The target was acetolactate synthase from Rhodobacterales, possibly a single domain of it, and the binder was a helical minibinder of 94 residues.

Target sequence: MAPAPALYATTAVDAIRTPSGLTVTFHDVVTDAPGLGLAYRFRFVAPDLDPAADYVTTEADLVWLCHAFALPRLAEIGPAPDRIMISLADRPVPFGETAPEAVQFFEAYALQGTECVWQGF

Starting binder: MSALLEELKKVLDEAVETGDFDKFLDLLKEAYEEDPAYLKEMLFYHFKVGGTAEEKGDVQKIDNTVQLLPKISAVFGLSKSEIKEIKREYIKSQ

Co-folded model of the target and the binder:
């Protein structure tokens, strides 16, 4: 008796659950080095992202993604970056393409030891 | 919208392109002496410019806009928590 399709389904989903309960998937990382130095831009998709949600909640998810997802993976990408950018969008958007219908949020962090420190900026 | 606010936005737009904020900071200091509300108005505009650059993937403009807030913080004595609260207000206003 063959196993149910459930084994197949568990290998197809690579979702992350944030502290607010938002389900996100990692989309990609973009590396660039503008004038301030090396930046790694970790980009995530969350179909249920709500533009009306309190920003305190959304920002907490963004900094959490920096600590929980980005920091442990830095060595796999390359040299230690000067900045980590986290983006969260309700749909996949190719980097550099304008998508005015997409809900998107972004934050910048400096890497200080093992900490993502808000640049804000 | 005052003429000074329009000039501040124009000078900030130029500064974001070049990464040189000296002219903008000088003008913002003068505007602040006339009316402290200019500082908050320009922080709102800065968050708008930064968000637009992020959406377009303009990595140099993103980099330049990230550089500005520490400079504003130093000039006006704003803490990071004060600036974050202003950003929360900006997001709510959108």
């Amino acid at each position: 008796m063959a196993p149910a399709p459930a084994l197949y389904a568990t290998t197809a989903v690579d979702a992350i659950r944030t502290p607010s309960g938002l389900t996100v998937t990692f989309h990609d990382v973009v590396t660039d080095a503008p004038g301030l130095g090396l930046a790694y831009r970790f980009r995530f998709v969350a179909p249920d992202l709500d533009p009306a949600a309190d920003y305190v909640t959304t920002e907490a998810d963004l900094v959490w993604l920096c600590h929980a997802f980005a920091l442990p993976r830095l060595a796999e990408i390359g040299p230690a970056p000067d900045r980590i950018m986290i983006s969260l969008a309700d749909r996949p958007v190719p980097f550099g393409e304008t998508a005015p219908e997409a809900v998107q949020f972004f934050e910048a962090y400096a890497l200080q030891g093992t900490e993502c420190v808000w640049q804000g900026f | 919208m005052s003429a000074l606010l329009e000039e501040l936005k124009k000078v900030l737009d130029e500064a974001v392109e070049t990464g040189d904020f000296d002219k903008f900071l000088d003008l913002l200091k003068e505007a602040y002496e006339e009316d402290p509300a200019y500082l908050k108005e320009m922080l709102f505009y800065h968050f708008k410019v930064g968000g637009t650059a992020e959406e377009k993937g303009d990595v140099q403009k993103i980099d330049n806009t990230v550089q500005l807030l520490p400079k504003i913080s130093a000039v006006f004595g704003l803490s990071k928590s004060e600036i974050k609260e202003i950003k929360r207000e900006y997001i709510k206003s959108q």

The site spanned a strand surface carrying target R41, R83, F106, E107 and W118, loops around L36 and F121, and a helix bearing Y55, V56 and E59. The binder met it with its third, fourth and fifth helices. All structures here were computer models, and every effect on binding was predicted from them rather than measured.

The first design combined E54Q and K87L, and predicted affinity fell sharply. In the starting binder, E54 lay against target F106 and K87 formed a salt bridge with target E107. The variant could not be placed reliably on the target. Leucine cannot make that bridge, a plausible cost, but either mutation could have been responsible.

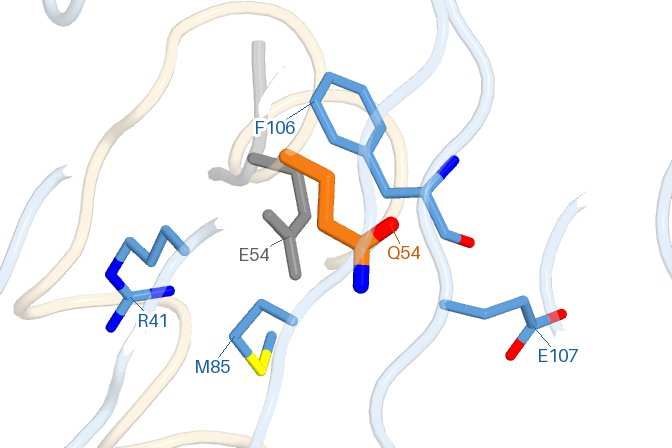
E54Q laid onto the earlier pose near target R41, F106 and E107, with the old side chain gray, the new one orange and target residues blue. In every panel, a dashed line is a polar contact in that particular model; the text counts only contacts that most of the models share.

F47M, E54I and K84R together brought a steep fall in predicted affinity. Binder F47 had grazed target G120, while K84 had paired with target E59 and rested on W118. No dependable binding arrangement emerged. Arginine kept the positive charge, so removing the acid at position 54 was a likelier cause, though it was not isolated.

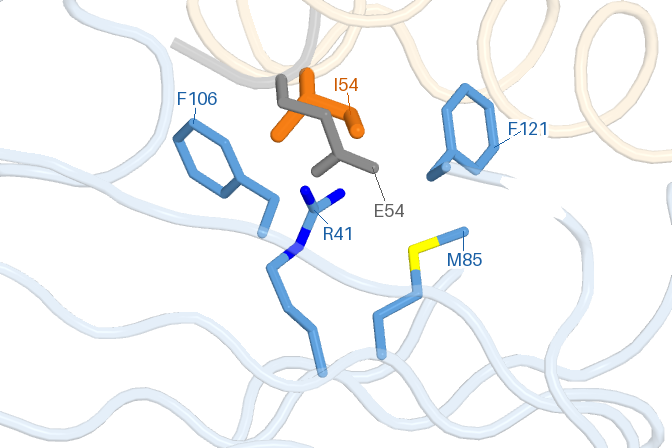
E54I beside target R41, M85, F106 and F121.

With P70F and K84I, predicted affinity also fell far below the start. Binder P70 had no persistent target contact, whereas K84 supplied a charge opposite target E59 that isoleucine could not replace. That loss may have mattered, but the model left the variant's position too uncertain to tell.

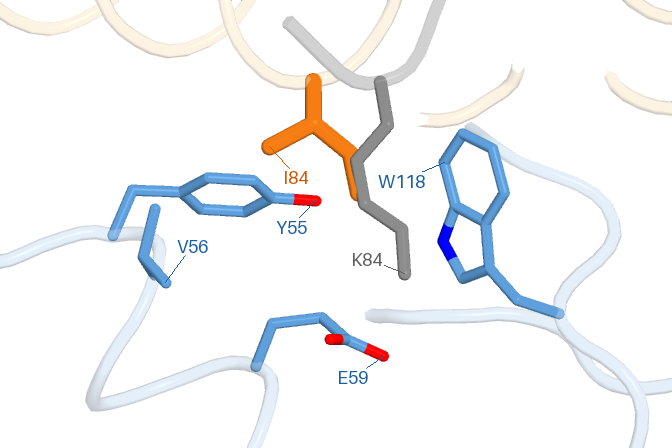
K84I beside target Y55, V56, E59 and W118.

E54D alone lowered predicted affinity. The aspartate still touched target F106, and added contact with F121 and a salt bridge to R41. Elsewhere, binder R88 reached target Y55, while binder V59 lost target F95. The shorter acid may have shifted the binder, but these mostly favorable contacts did not explain the fall.

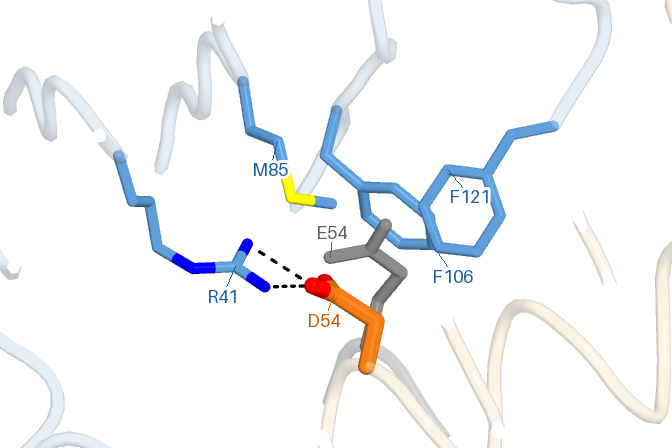
E54D beside target R41, M85, F106 and F121.

The next design carried V66I, and predicted affinity rose, making it the running best. Valine had packed against target A108 and F121; isoleucine kept both and also reached L36, R83 and M85. Its extra carbon probably filled spare room in a largely nonpolar hollow.

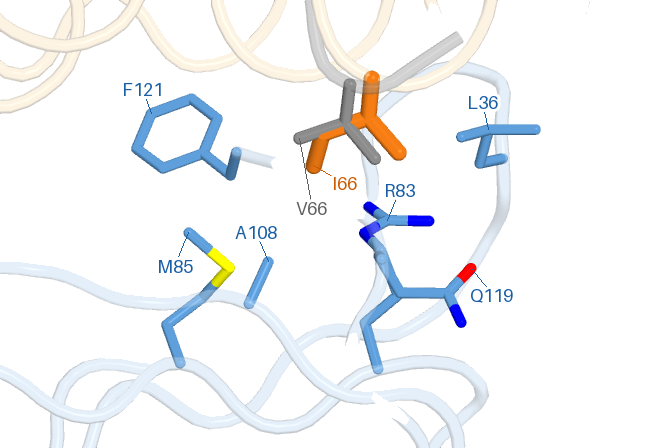
V66I among target L36, R83, M85, A108 and F121.

Adding G51K and P70K raised predicted affinity again, and both were carried forward. Where glycine had only skimmed target F106 and F121, binder K51 lay along F106 and hydrogen-bonded to the backbone of Q104. Binder K70 lightly touched target Q119. Lysine offers both a hydrocarbon stem and a polar tip, and replacing glycine and proline may also have steadied the helices. The two contributions could not be separated.

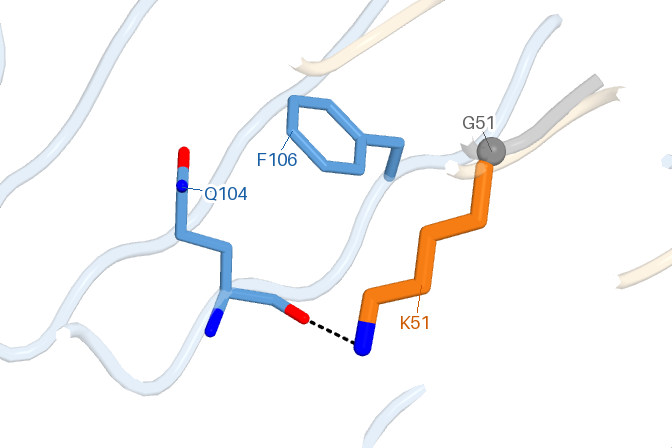
G51K beside target Q104 and F106.

I62V produced a further rise in predicted affinity and joined the running best. Isoleucine had by then only brushed target R41 and M85, whereas valine packed on F121, a contact that binder L69 gave up. The smaller branched side chain may have seated more comfortably against the ring.

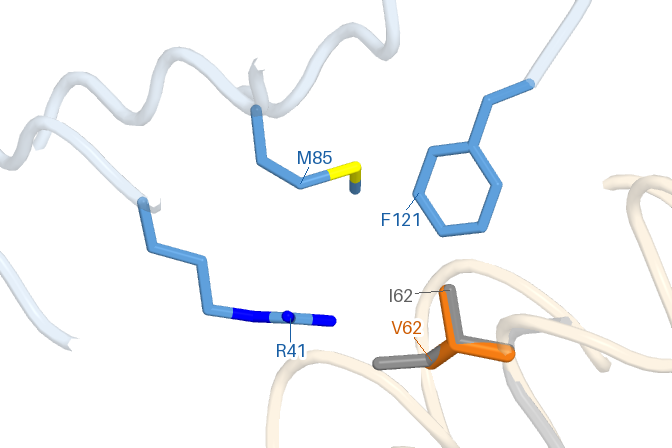
I62V near target R41, M85 and F121.

F47Y, V59K and K70Y came next, and predicted affinity fell heavily. Binder Y47 barely reached target F121, on which phenylalanine had packed, and Y70 lost the hydrogen bond that lysine had by then formed with target Q119. Binder K59 gained a salt bridge to target D32 but brought its charge close to target R41. Repulsion may have offset the new pairing, although all three mutations had possible costs.

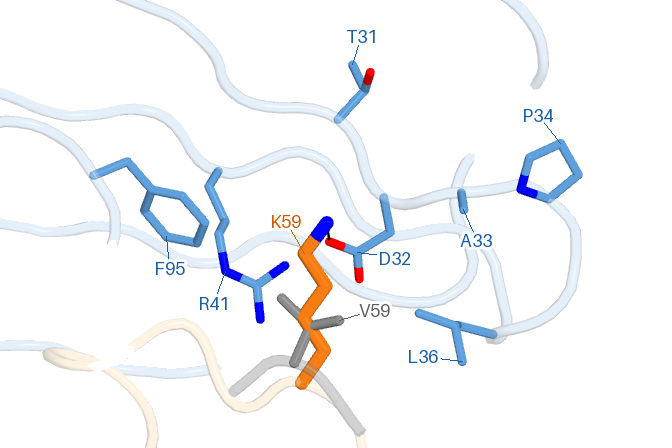
V59K near target D32, L36, R41 and F95.

The combination of F47L, K51Y and L69M left predicted affinity about level and was not kept. Binder L47 and M69 made only faint contact with target F121 and G120, respectively. Binder Y51 packed on target F106 and F121, and hydrogen-bonded to the backbone of F106 instead of Q104. Gains there and along the fifth helix may have balanced the looser packing.

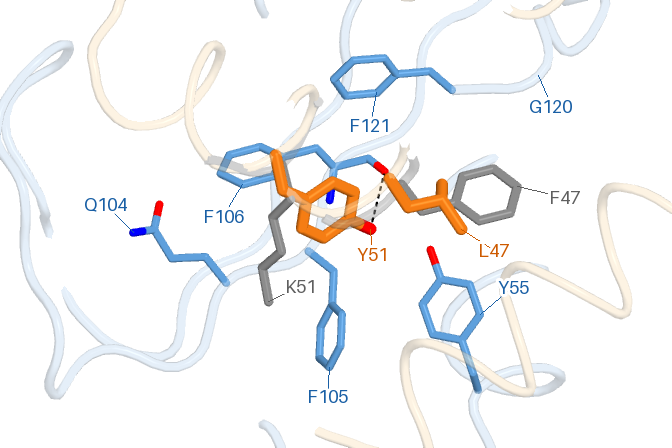
K51Y and F47L near target Q104, F106, G120 and F121.

When E54L was paired with E55R, predicted affinity fell a long way. In the running best, binder E54 now formed a salt bridge with target R41; leucine kept the packing on F106 and F121 but could only lean on the arginine. Binder R55 left target F106 for glancing contacts around E97 and Q104, and binder K51 lost its backbone hydrogen bond. Leaving R41 without an acidic partner was one likely penalty.

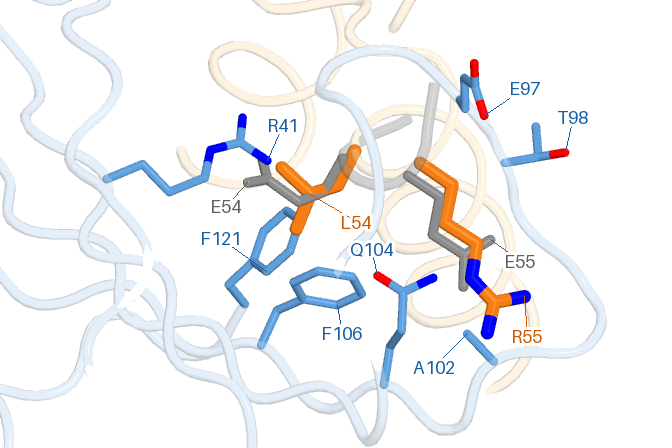
E54L and E55R near target R41, E97, Q104 and F106.

E6Q, L69S and K84R together made predicted affinity rise, and all three entered the running best. Binder position 6 had no lasting target contact before or after. Serine 69 replaced packing on target G120 with a hydrogen bond to its backbone, a sensible match for an exposed glycine. Binder R84 kept the salt bridge to target E59 and the contact with W118, and also packed on E59. Binder Q60 and K87 gained bonds to the target backbone, and R88 paired with E59. This richer polar network probably helped, though no single mutation could take the credit.

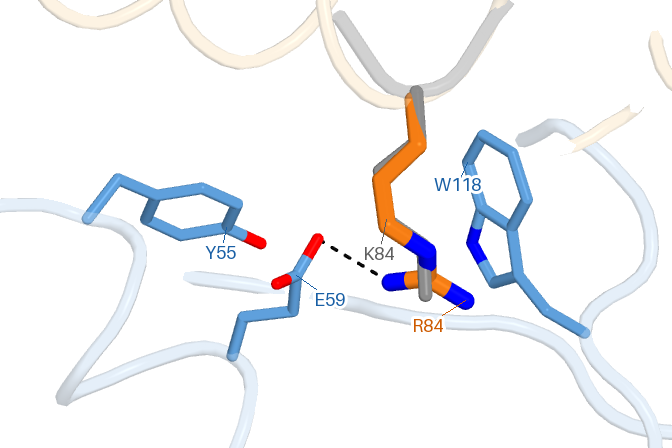
K84R beside target Y55, E59 and W118.

A design with V62I and R88Y showed a fall in predicted affinity. Binder I62 touched target F121 as valine had. Binder Y88 added packing on target Y55 but reduced the salt bridge with E59 to a neutral hydrogen bond, while binder I91 lost target F105. The missing charge may have hurt, and so may undoing the earlier favorable change to valine.

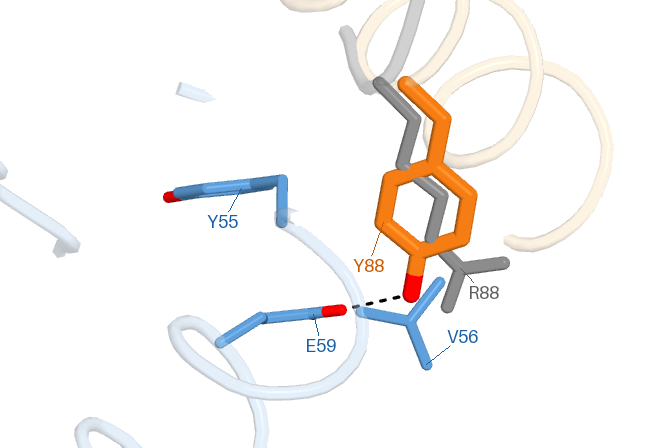
R88Y beside target Y55, V56 and E59.

E54N on its own sent predicted affinity sharply down. Asparagine still packed on target F106 and F121, but offered R41 only a hydrogen bond, and binder K87 lost its bond to the F106 backbone. Since aspartate had also fallen short, the position seemed to need both the charge and the reach of glutamate.

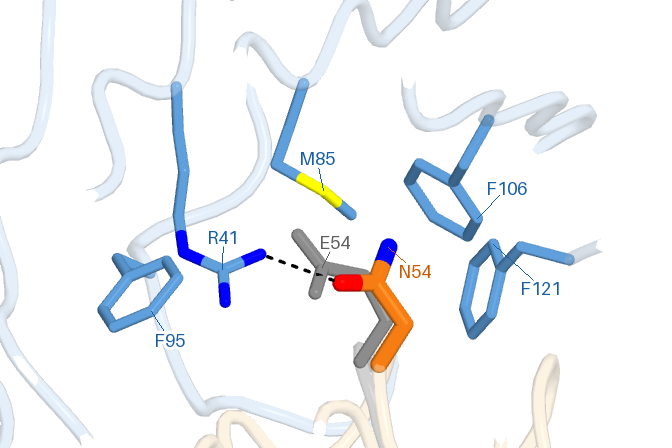
E54N beside target R41, F106 and F121.

R84E with K87E caused a large fall in predicted affinity. Binder R84 and K87 had been paired with target E59 and E107, and K87 had also bonded to the backbones of F106 and F121. No trustworthy complex was obtained, probably because acids would now face acids at both places.

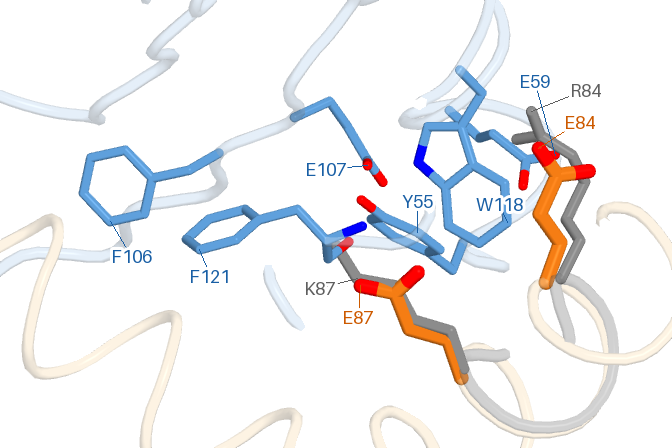
R84E and K87E laid onto the earlier pose near target E59, E107, W118 and F121.

After V59T, predicted affinity was essentially unchanged, and the running best kept valine. Threonine preserved contact with target D32, R41 and F95, losing only P34. Its similar branched shape apparently sufficed on this partly polar surface.

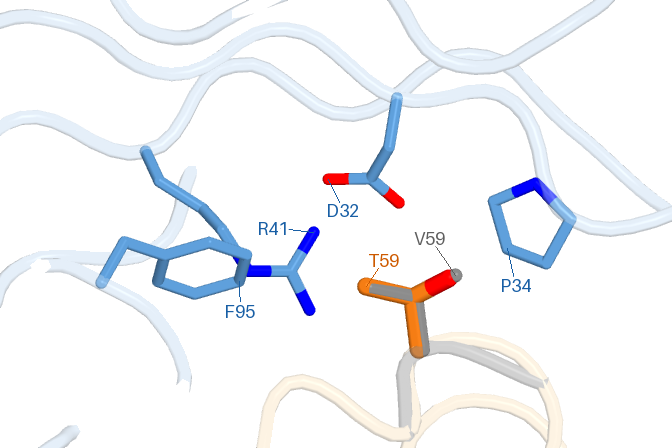
V59T near target D32, P34, R41 and F95.

E55D, K70Y and I91V were then combined, and predicted affinity fell markedly. Binder D55 still touched target F106 and Y70 still bonded to target Q119, but V91 held only target Y55, losing F105. Binder Q60 and K87 also lost hydrogen bonds to the backbones of target G35 and F106. Shorter side chains may have loosened the fit, though K70Y, present in an earlier steep fall, could also have contributed.

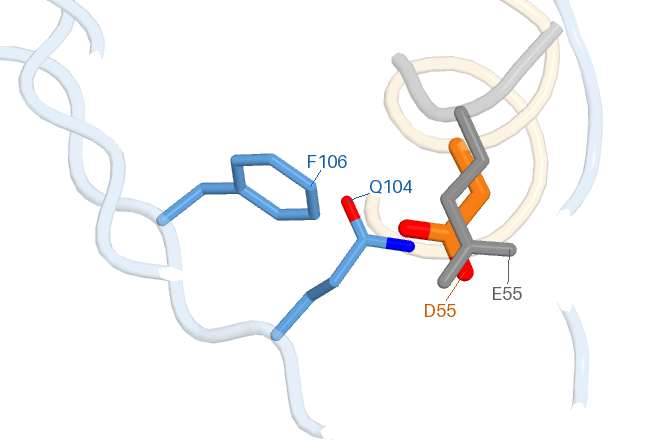
E55D beside target Q104 and F106.

With E54F, predicted affinity again fell steeply. The ring packed broadly on target R41, M85, S87, F106 and F121, and its backbone bonded to R41, but the salt bridge was gone. Binder K51 lost its bond to target Q104, and binder V59 lost target R41 and F95. Added bulk apparently displaced neighbors without making up for the charge.

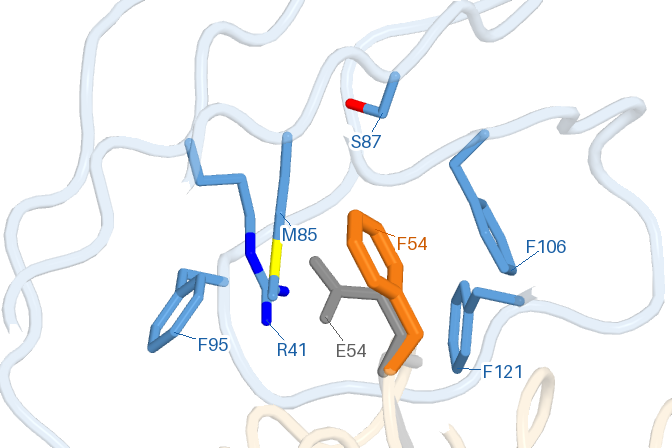
E54F among target R41, M85, S87, F106 and F121.

Q67L made no real difference to predicted affinity and was not adopted. Leucine lay against target L36 just as glutamine had, suggesting that a more hydrophobic side chain had little to add there.

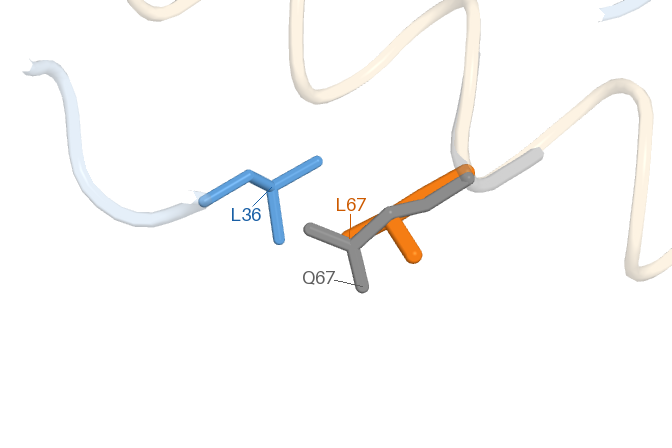
Q67L beside target L36.

The best design overall carried E6Q, G51K, I62V, V66I, L69S, P70K and K84R. Its predicted affinity was far above that of the start, and its interface was modelled with confidence.

Final binder: MSALLQELKKVLDEAVETGDFDKFLDLLKEAYEEDPAYLKEMLFYHFKVGKTAEEKGDVQKVDNTIQLSKKISAVFGLSKSEIREIKREYIKSQ

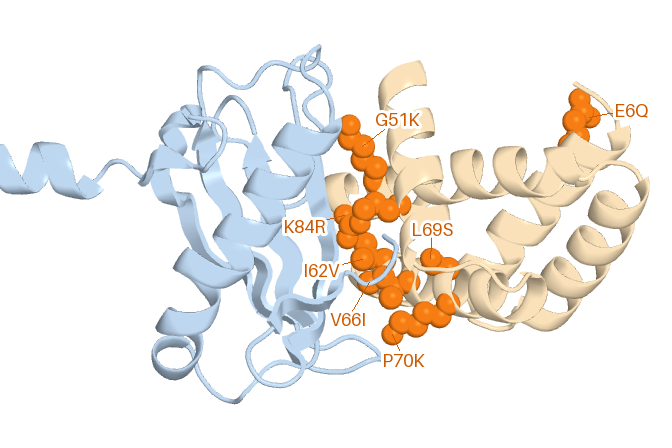
The final complex, with the target pale blue, the binder pale orange and side chains that differ from the start shown as orange spheres.

The predictions favored glutamate at binder position 54, pairing with target R41 while lying on F106 and F121. They also favored positive side chains at binder 84 and 88 facing target E59, and at 87 facing E107, although that evidence came from combined mutations. Binder D63 paired with target R83 from start to finish but was never varied.

Packing called for closely sized nonpolar residues on the binder: valine at 62 and isoleucine at 66 against target F121, with F47 on the same ring and I91 on target Y55 and F105. Around them, the favored binder used K51 and S69 to bond to the target backbone and K70 to reach target Q119, while positions 59 and 67 tolerated threonine and leucine, respectively. The predictions argued against shortening or neutralizing binder E54, removing or reversing the fifth helix's positive charges and, less certainly, placing lysine at 59 or tyrosine at 70.